Q: The target, from a Dyella acyl-CoA synthetase, has this sequence: MREPRVLGVQSDGSTCTLDLHLPRELAWFAGHFRDFPVLPGVVQLQWALAFGARHLGTPEACRQLEMLKFQRLLRPEDRVQLHLIWHVERRRLQFAYRQGELEFASGRFAWSQDHD

The starting minibinder has this one: MSEEEALLLFDLSFIPFEGDVRLSMELLEKLLKEVPKLFDKAFKILAKKHPDVYDKFFAMLEGYEELDEEDEEVLKVFKKLFVEAIKEAEKNQ

Here is the predicted structure of the unmutated complex.
């Protein structure tokens, strides 16, 4: 199991909010820290990129991340919302992993105005 | 894995980080492939060679909500040793 359980999705043309559950069985928790399992930041980036492409039609390949911040660890059985905002004209996909007011990670994928 | 890639892997793992990052899809896929293998090997090396730094790092993670100046120093030391452990893990297979 390499993807989160999606409990719900709400989206319009430019925003998407996914309600995620992180099962203990996720492969990303095995061996990442033997006594203290945590979700790797690169996995959080992969999910944001993939869900953006799926739900908002954003580019599938990343190039640049701006204002990237990892602040709080995501752990087994966590329930978290992934918020996505696609800024079409600027070609920026903003993401944030949040649980109410608690922010776990945020940033934005950036593409040039050229074809990516 | 180059030193730059190892530093990026550390920064994009689960540790407090803030900044801009150049990340191609090829690099992202490489880091995702290496995460389960290299972390386990590197952490075994750190636990063996630097048990005091290893223990401080995990104590910091358990209380991780806000980092003080002592926590930031522990993180800097651990990050340097992590890069060395990754290089050693790659040589030893």
């Amino acid at each position: 199991m390499r993807e989160p359980r999606v409990l719900g999705v709400q989206s319009d043309g430019s925003t998407c909010t996914l309600d995620l559950h992180l099962p203990r069985e996720l492969a990303w928790f095995a061996g990442h820290f033997r006594d203290f399992p945590v979700l790797p930041g690169v996995v959080q980036l992969q999910w944001a990129l993939a869900f953006g492409a799926r739900h908002l039609g954003t580019p599938e390949a990343c190039r640049q991340l701006e204002m990237l911040k990892f602040q709080r660890l995501l752990r087994p059985e966590d329930r978290v919302q992934l918020h996505l905002i696609w800024h079409v004209e600027r070609r920026r996909l903003q993401f944030a992993y949040r649980q109410g007011e608690l922010e776990f990670a945020s940033g934005r994928f950036a593409w040039s105005q050229d074809h990516d | 894995m180059s030193e730059e890639e190892a530093l990026l892997l550390f920064d994009l793992s689960f540790i407090p980080f803030e900044g801009d990052v150049r990340l191609s899809m090829e690099l992202l896929e490489k880091l995702l492939k290496e995460v389960p293998k290299l972390f386990d090997k590197a952490f075994k090396i750190l636990a063996k060679k630097h048990p005091d730094v290893y223990d401080k790092f995990f104590a910091m993670l358990e209380g991780y909500e806000e980092l003080d100046e002592e926590d930031e120093e522990v993180l800097k030391v651990f990050k340097k040793l992590f890069v060395e452990a990754i290089k050693e893990a790659e040589k030893n297979q």

Where do they meet?

A: Binder residues 17 to 25 run along target residues 62 to 70, pairing backbone to backbone. The binder's second helix covers a largely nonpolar patch around target W28, P40 and V42, and its third reaches target F33 and F36. All structures and outcomes here are computed, not measured, and real binding may differ.

Q: What does the first trial, L28F+P36N, do?

A: Predicted affinity rises, making this the current lead. In the second helix, leucine 28 touches only target C62, while phenylalanine also reaches V42, L45, Q46 and L49. Asparagine 36 hydrogen bonds to target H32 and the A27 backbone, where proline has no lasting contact. Either substitution could account for the gain.

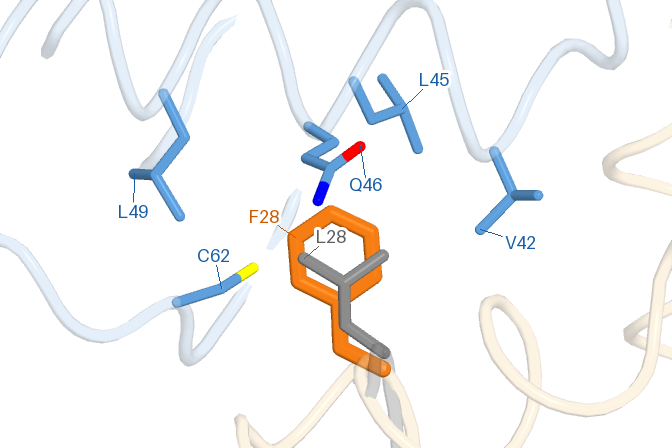
L28F, with the old side chain gray, the new one orange, and target V42, L45, Q46, L49 and C62 blue. Only one of the repeated predictions is pictured each time, with dashes for its possible hydrogen bonds; the description keeps to bonds found in a majority of the models.

Q: And I15H+L32K+L61V?

A: The predicted effect is strongly negative. Lysine 32 gives up leucine's packing against target V42 and V43, though it reaches W28, and valine 61 loses target F36. Position 15 stays peripheral. A charge on the nonpolar patch is a plausible cause, but is not isolated.

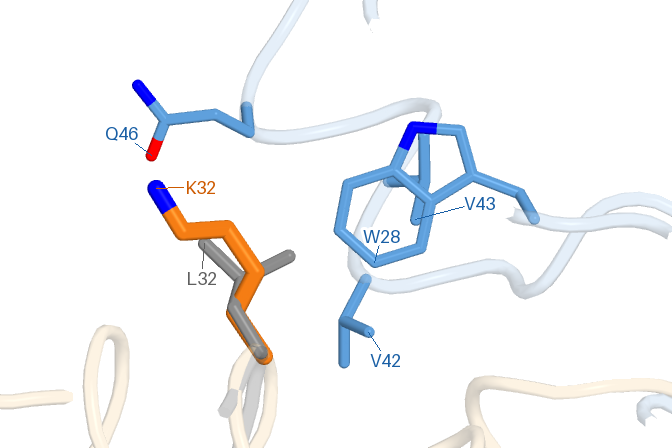
L32K beside target W28, V42, V43 and Q46.

Q: What about V35Y?

A: It is far less likely to bind, by the model. Valine nestles among target W28, H32, P40 and V42, whereas tyrosine keeps only H32 and P40. The ring is probably too bulky for this spot.

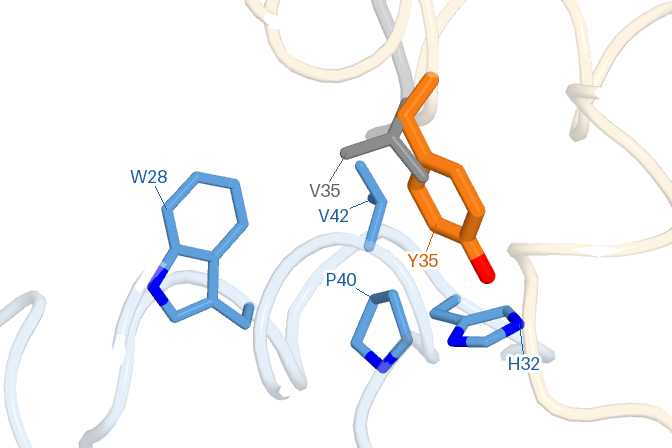
V35Y among target W28, H32, P40 and V42.

Q: How does S13Y fare?

A: Predicted affinity falls sharply. This first-helix serine makes a backbone hydrogen bond with target G41, and with tyrosine the binder cannot be placed reliably. So close an approach may leave no room for a ring.

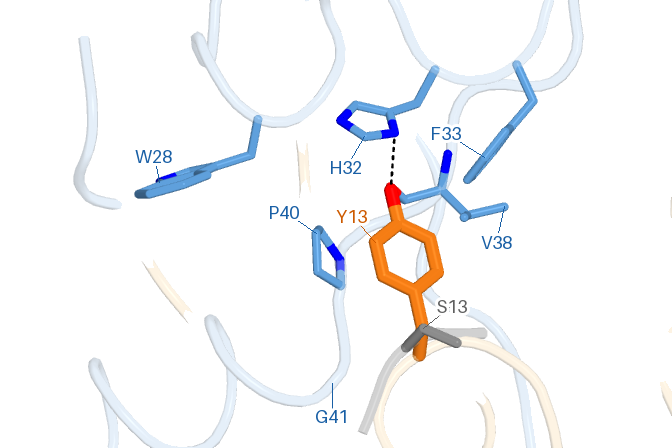
S13Y near target H32, F33, P40 and G41.

Q: And F58L+L61F, in the third helix?

A: The predicted effect is about neutral, so the current lead stays. Position 58 trades target F33 for F36, while position 61 moves from target F36 to L73 and bonds to R75 through its backbone. These exchanges may offset each other.

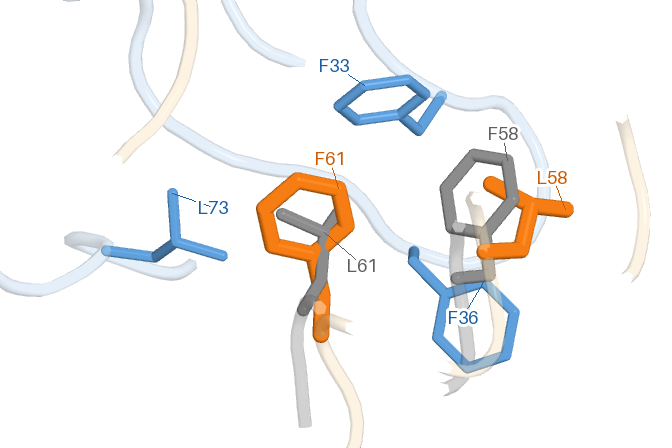
F58L+L61F with target F33, F36 and L73.

Q: What comes of D11N+L23A?

A: Binding becomes much less likely, by the model, and the binder's placement is uncertain. Aspartate 11 only grazes target F70, but leucine 23 rests against target C62 and L65. Trimming that loop anchor seems the likelier cause.

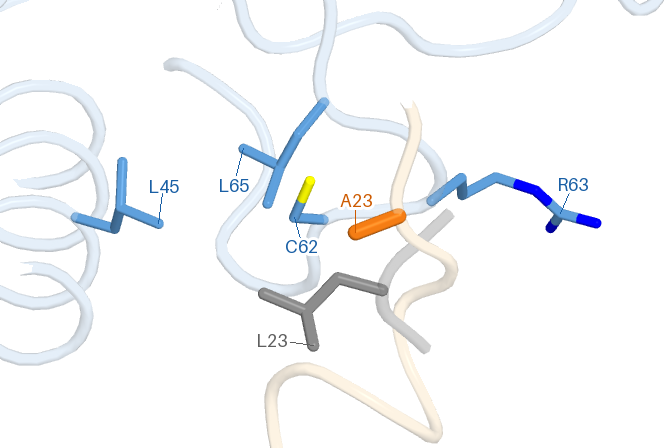
L23A beside target L45, C62, R63 and L65.

Q: And E18K+S24I+M25I?

A: Predicted affinity falls steeply, and no dependable complex emerges. In the current lead, glutamate 18 lies against target K69, serine 24 makes little contact, and methionine 25 meets target A61 and C62. Charge repulsion or awkward branched side chains could be responsible.

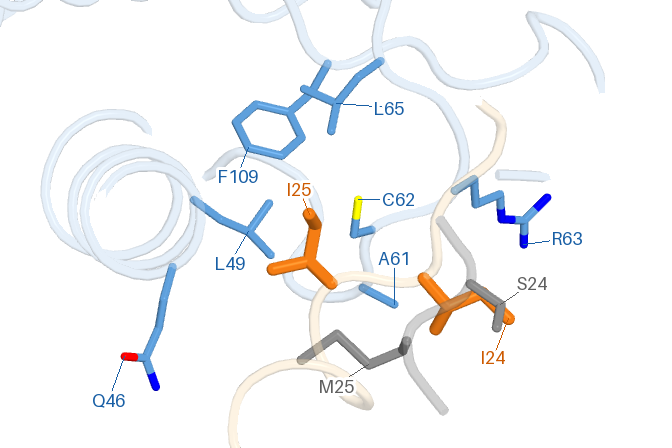
S24I+M25I, laid onto the earlier design's pose, near target A61, C62 and R63.

Q: What does E18Q+L32I do?

A: Predicted affinity holds about steady, and neither substitution is kept. Isoleucine preserves leucine's contacts with target V42, V43 and Q46, as suits a similar nonpolar residue. Glutamine loosens the contact with target K69, suggesting that the charge at 18 is dispensable.

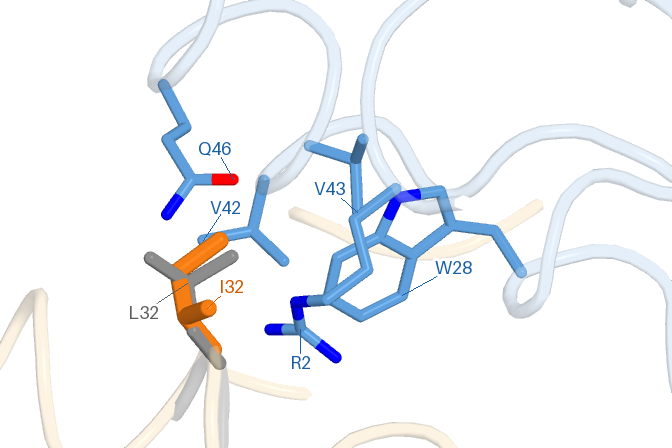
L32I with target W28, V42, V43 and Q46.

Q: How about R22E+L61A?

A: It is about as likely to bind, by the model, so the current lead stands. Position 22 only skims target R63 and Q64 with either charge. Alanine 61 loses target F36, which binder E62 picks up, so that leucine appears replaceable.

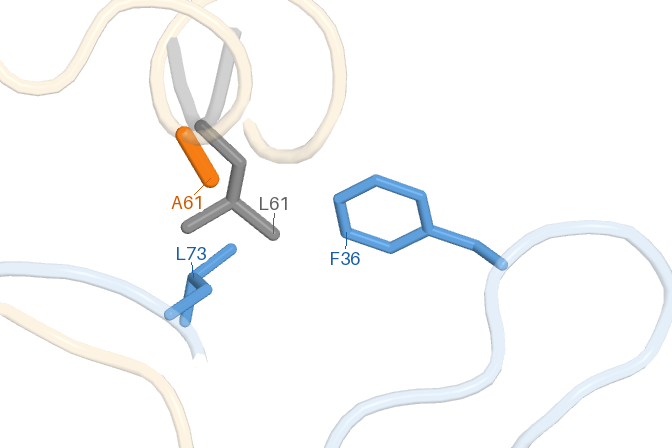
L61A near target F36 and L73.

Q: And G19A+M25Q+V35L?

A: The predicted effect is positive, and all three join the current lead. Alanine 19 retains the backbone pairing with target L68. Glutamine 25 exchanges packing against target C62 for an added hydrogen bond to its backbone. Leucine 35 stays against target W28 and P40, here without valine's H32 and V42 contacts. The credit cannot be divided among them.

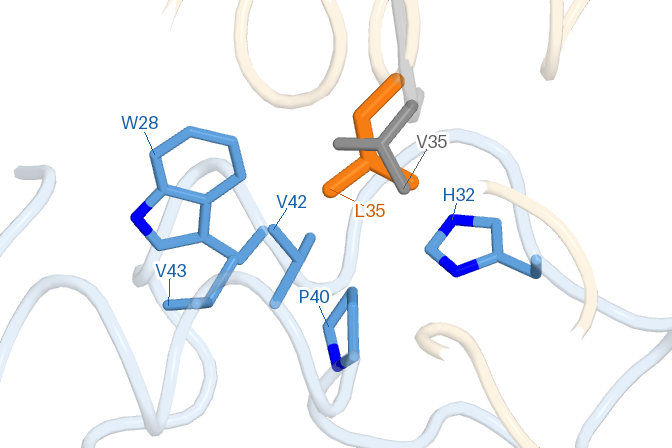
V35L among target W28, H32, P40 and V42.

Q: What happens with F14Y+E65L?

A: Predicted affinity falls a long way. Tyrosine 14 keeps target F33 and V38 but swaps P40 for H32, and leucine 65 forfeits a salt bridge to target R72. That bridge also vanishes with R22E+L61A at little cost, which casts suspicion on the new hydroxyl in nonpolar surroundings.

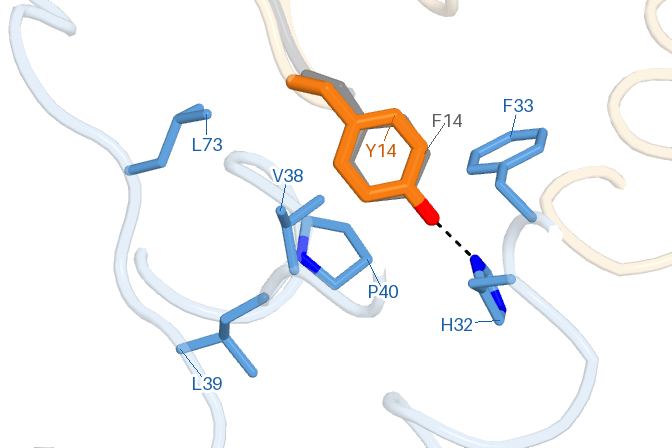
F14Y with target H32, F33, V38 and P40.

Q: And D20W+L61G+E65Q?

A: The predicted effect is heavily negative, with no trustworthy arrangement to inspect. Beforehand, aspartate 20 bonds to the target M67 backbone, leucine 61 meets target F36, and glutamate 65 pairs with target R72. Tryptophan may crowd the paired backbones, and glycine may loosen the third helix.

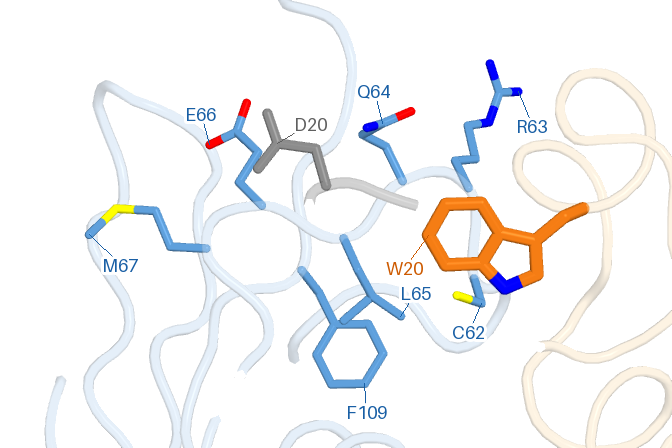
D20W, laid onto the earlier design's pose, near target Q64, L65, E66 and M67.

Q: What about I15P?

A: It is more likely to bind, by the model, and becomes the current lead. Isoleucine merely brushes target F70, whereas proline sits against F70, Q71, R72 and L73. The first helix also gains contacts, though binder F14 loses some. Proline probably holds this loop in a shape that fits the target's surface.

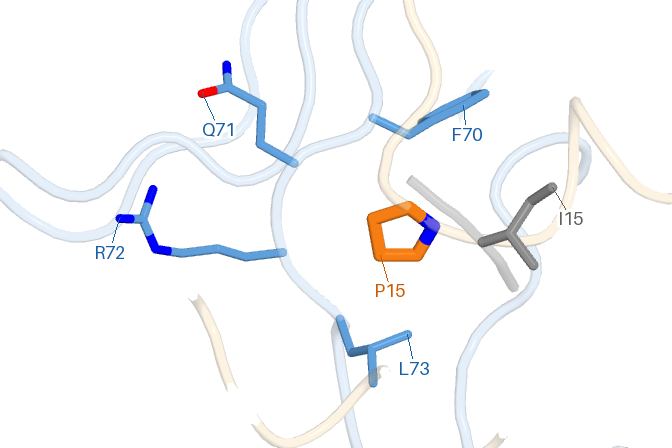
I15P beside target F70, Q71, R72 and L73.

Q: How does R22F+F39M+Y54H turn out?

A: Predicted affinity falls greatly. Methionine 39 loses phenylalanine's packing with target F33, and histidine 54 loses tyrosine's contact with target F36 and its hydrogen bond to the R34 backbone. Position 22 remains marginal, so the loosened hold on this aromatic target loop is the likelier explanation.

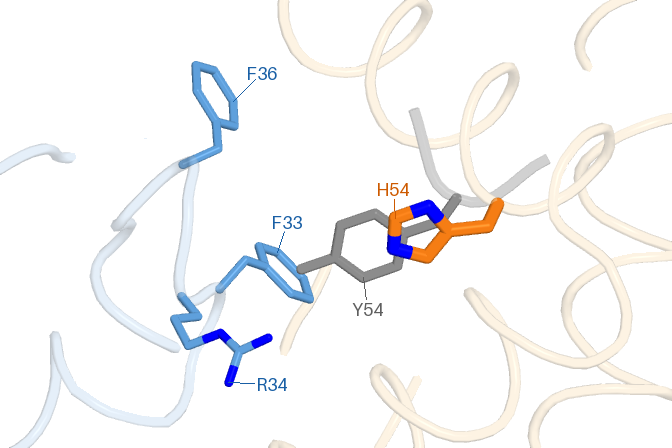
Y54H near target F33, R34 and F36.

Q: And V21P?

A: The predicted effect is negative. Proline keeps a backbone hydrogen bond with target L65, adds one to Q64, and packs against L65 and L68. These contacts do not explain the decline.

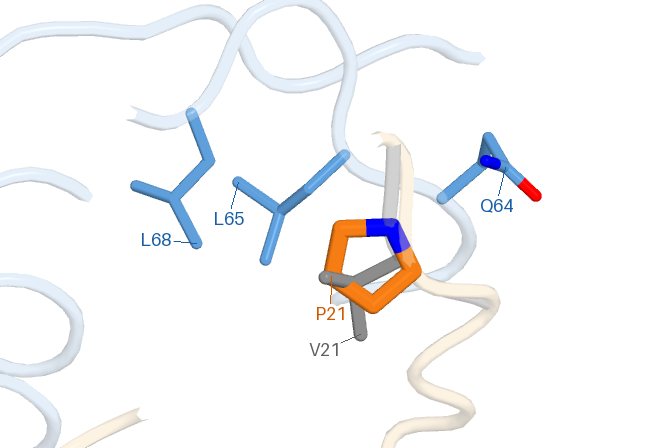
V21P with target Q64, L65 and L68.

Q: What does F17W+L61S do?

A: By the model, it is much less likely to bind. Tryptophan keeps phenylalanine's strand contacts with target L68 and F70, serine largely lets go of target L73, and the first two helices lose some packing. Since alanine at 61 is tolerated in an earlier trial, the larger ring may be at fault.

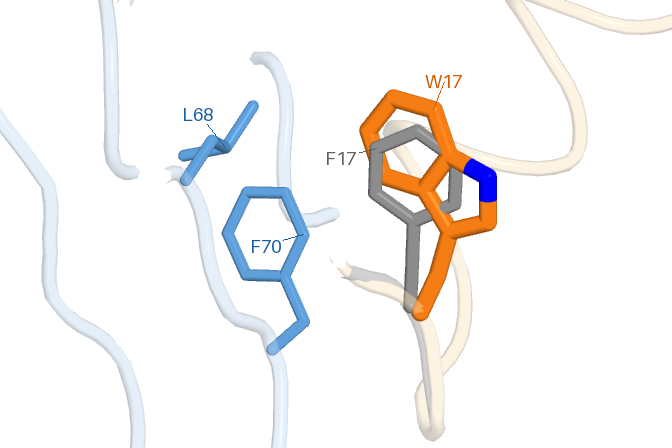
F17W against target L68 and F70.

Q: And L35E?

A: The predicted effect is strongly negative. In the current lead, leucine touches target W28, H32, P40 and V42. Glutamate loses W28 and stays against the rest, where burying its charge is probably costly.

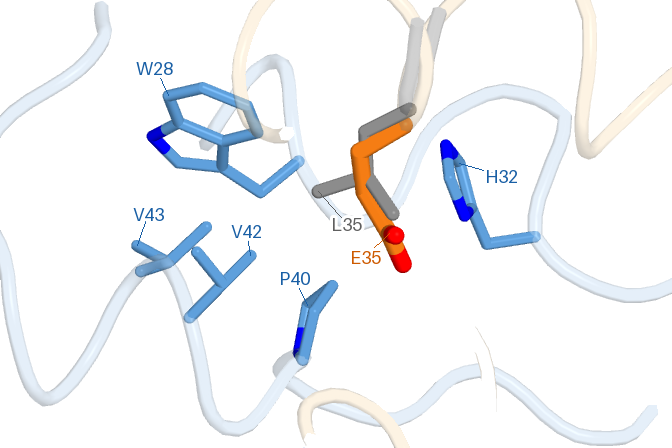
L35E among target W28, H32, P40 and V42.

Q: Which design is best overall?

A: The one carrying I15P+G19A+M25Q+L28F+V35L+P36N, with predicted affinity far above the start: MSEEEALLLFDLSFPPFEADVRLSQELFEKLLKELNKLFDKAFKILAKKHPDVYDKFFAMLEGYEELDEEDEEVLKVFKKLFVEAIKEAEKNQ

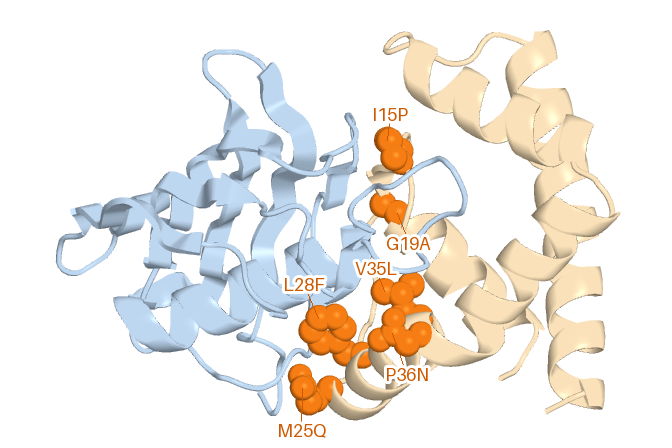
The final complex, with the target pale blue, the binder pale orange, and side chains that differ from the start as orange spheres.

Q: What does this target want from a binder?

A: The predictions favor backbone pairing along target residues 62 to 70, supported by binder F17 and L23, with proline at 15 leading into it. On the second helix, they favor nonpolar side chains: phenylalanine at 28, leucine or isoleucine at 32, and leucine or valine at 35. Binder A19, Q25, F28, L35 and N36 all arrive in combinations, so their separate worth is uncertain. Aromatic binder residues at 14, 39 and 54 appear to suit target F33 and F36, while positions 22 and 61 seem more permissive.

The predictions disfavor tyrosine at binder position 13, proline at 21, and tyrosine or glutamate at 35. Combined substitutions also warn, less firmly, against a charge at 32, a shortened side chain at 23, and added bulk at 14, 17 or 20.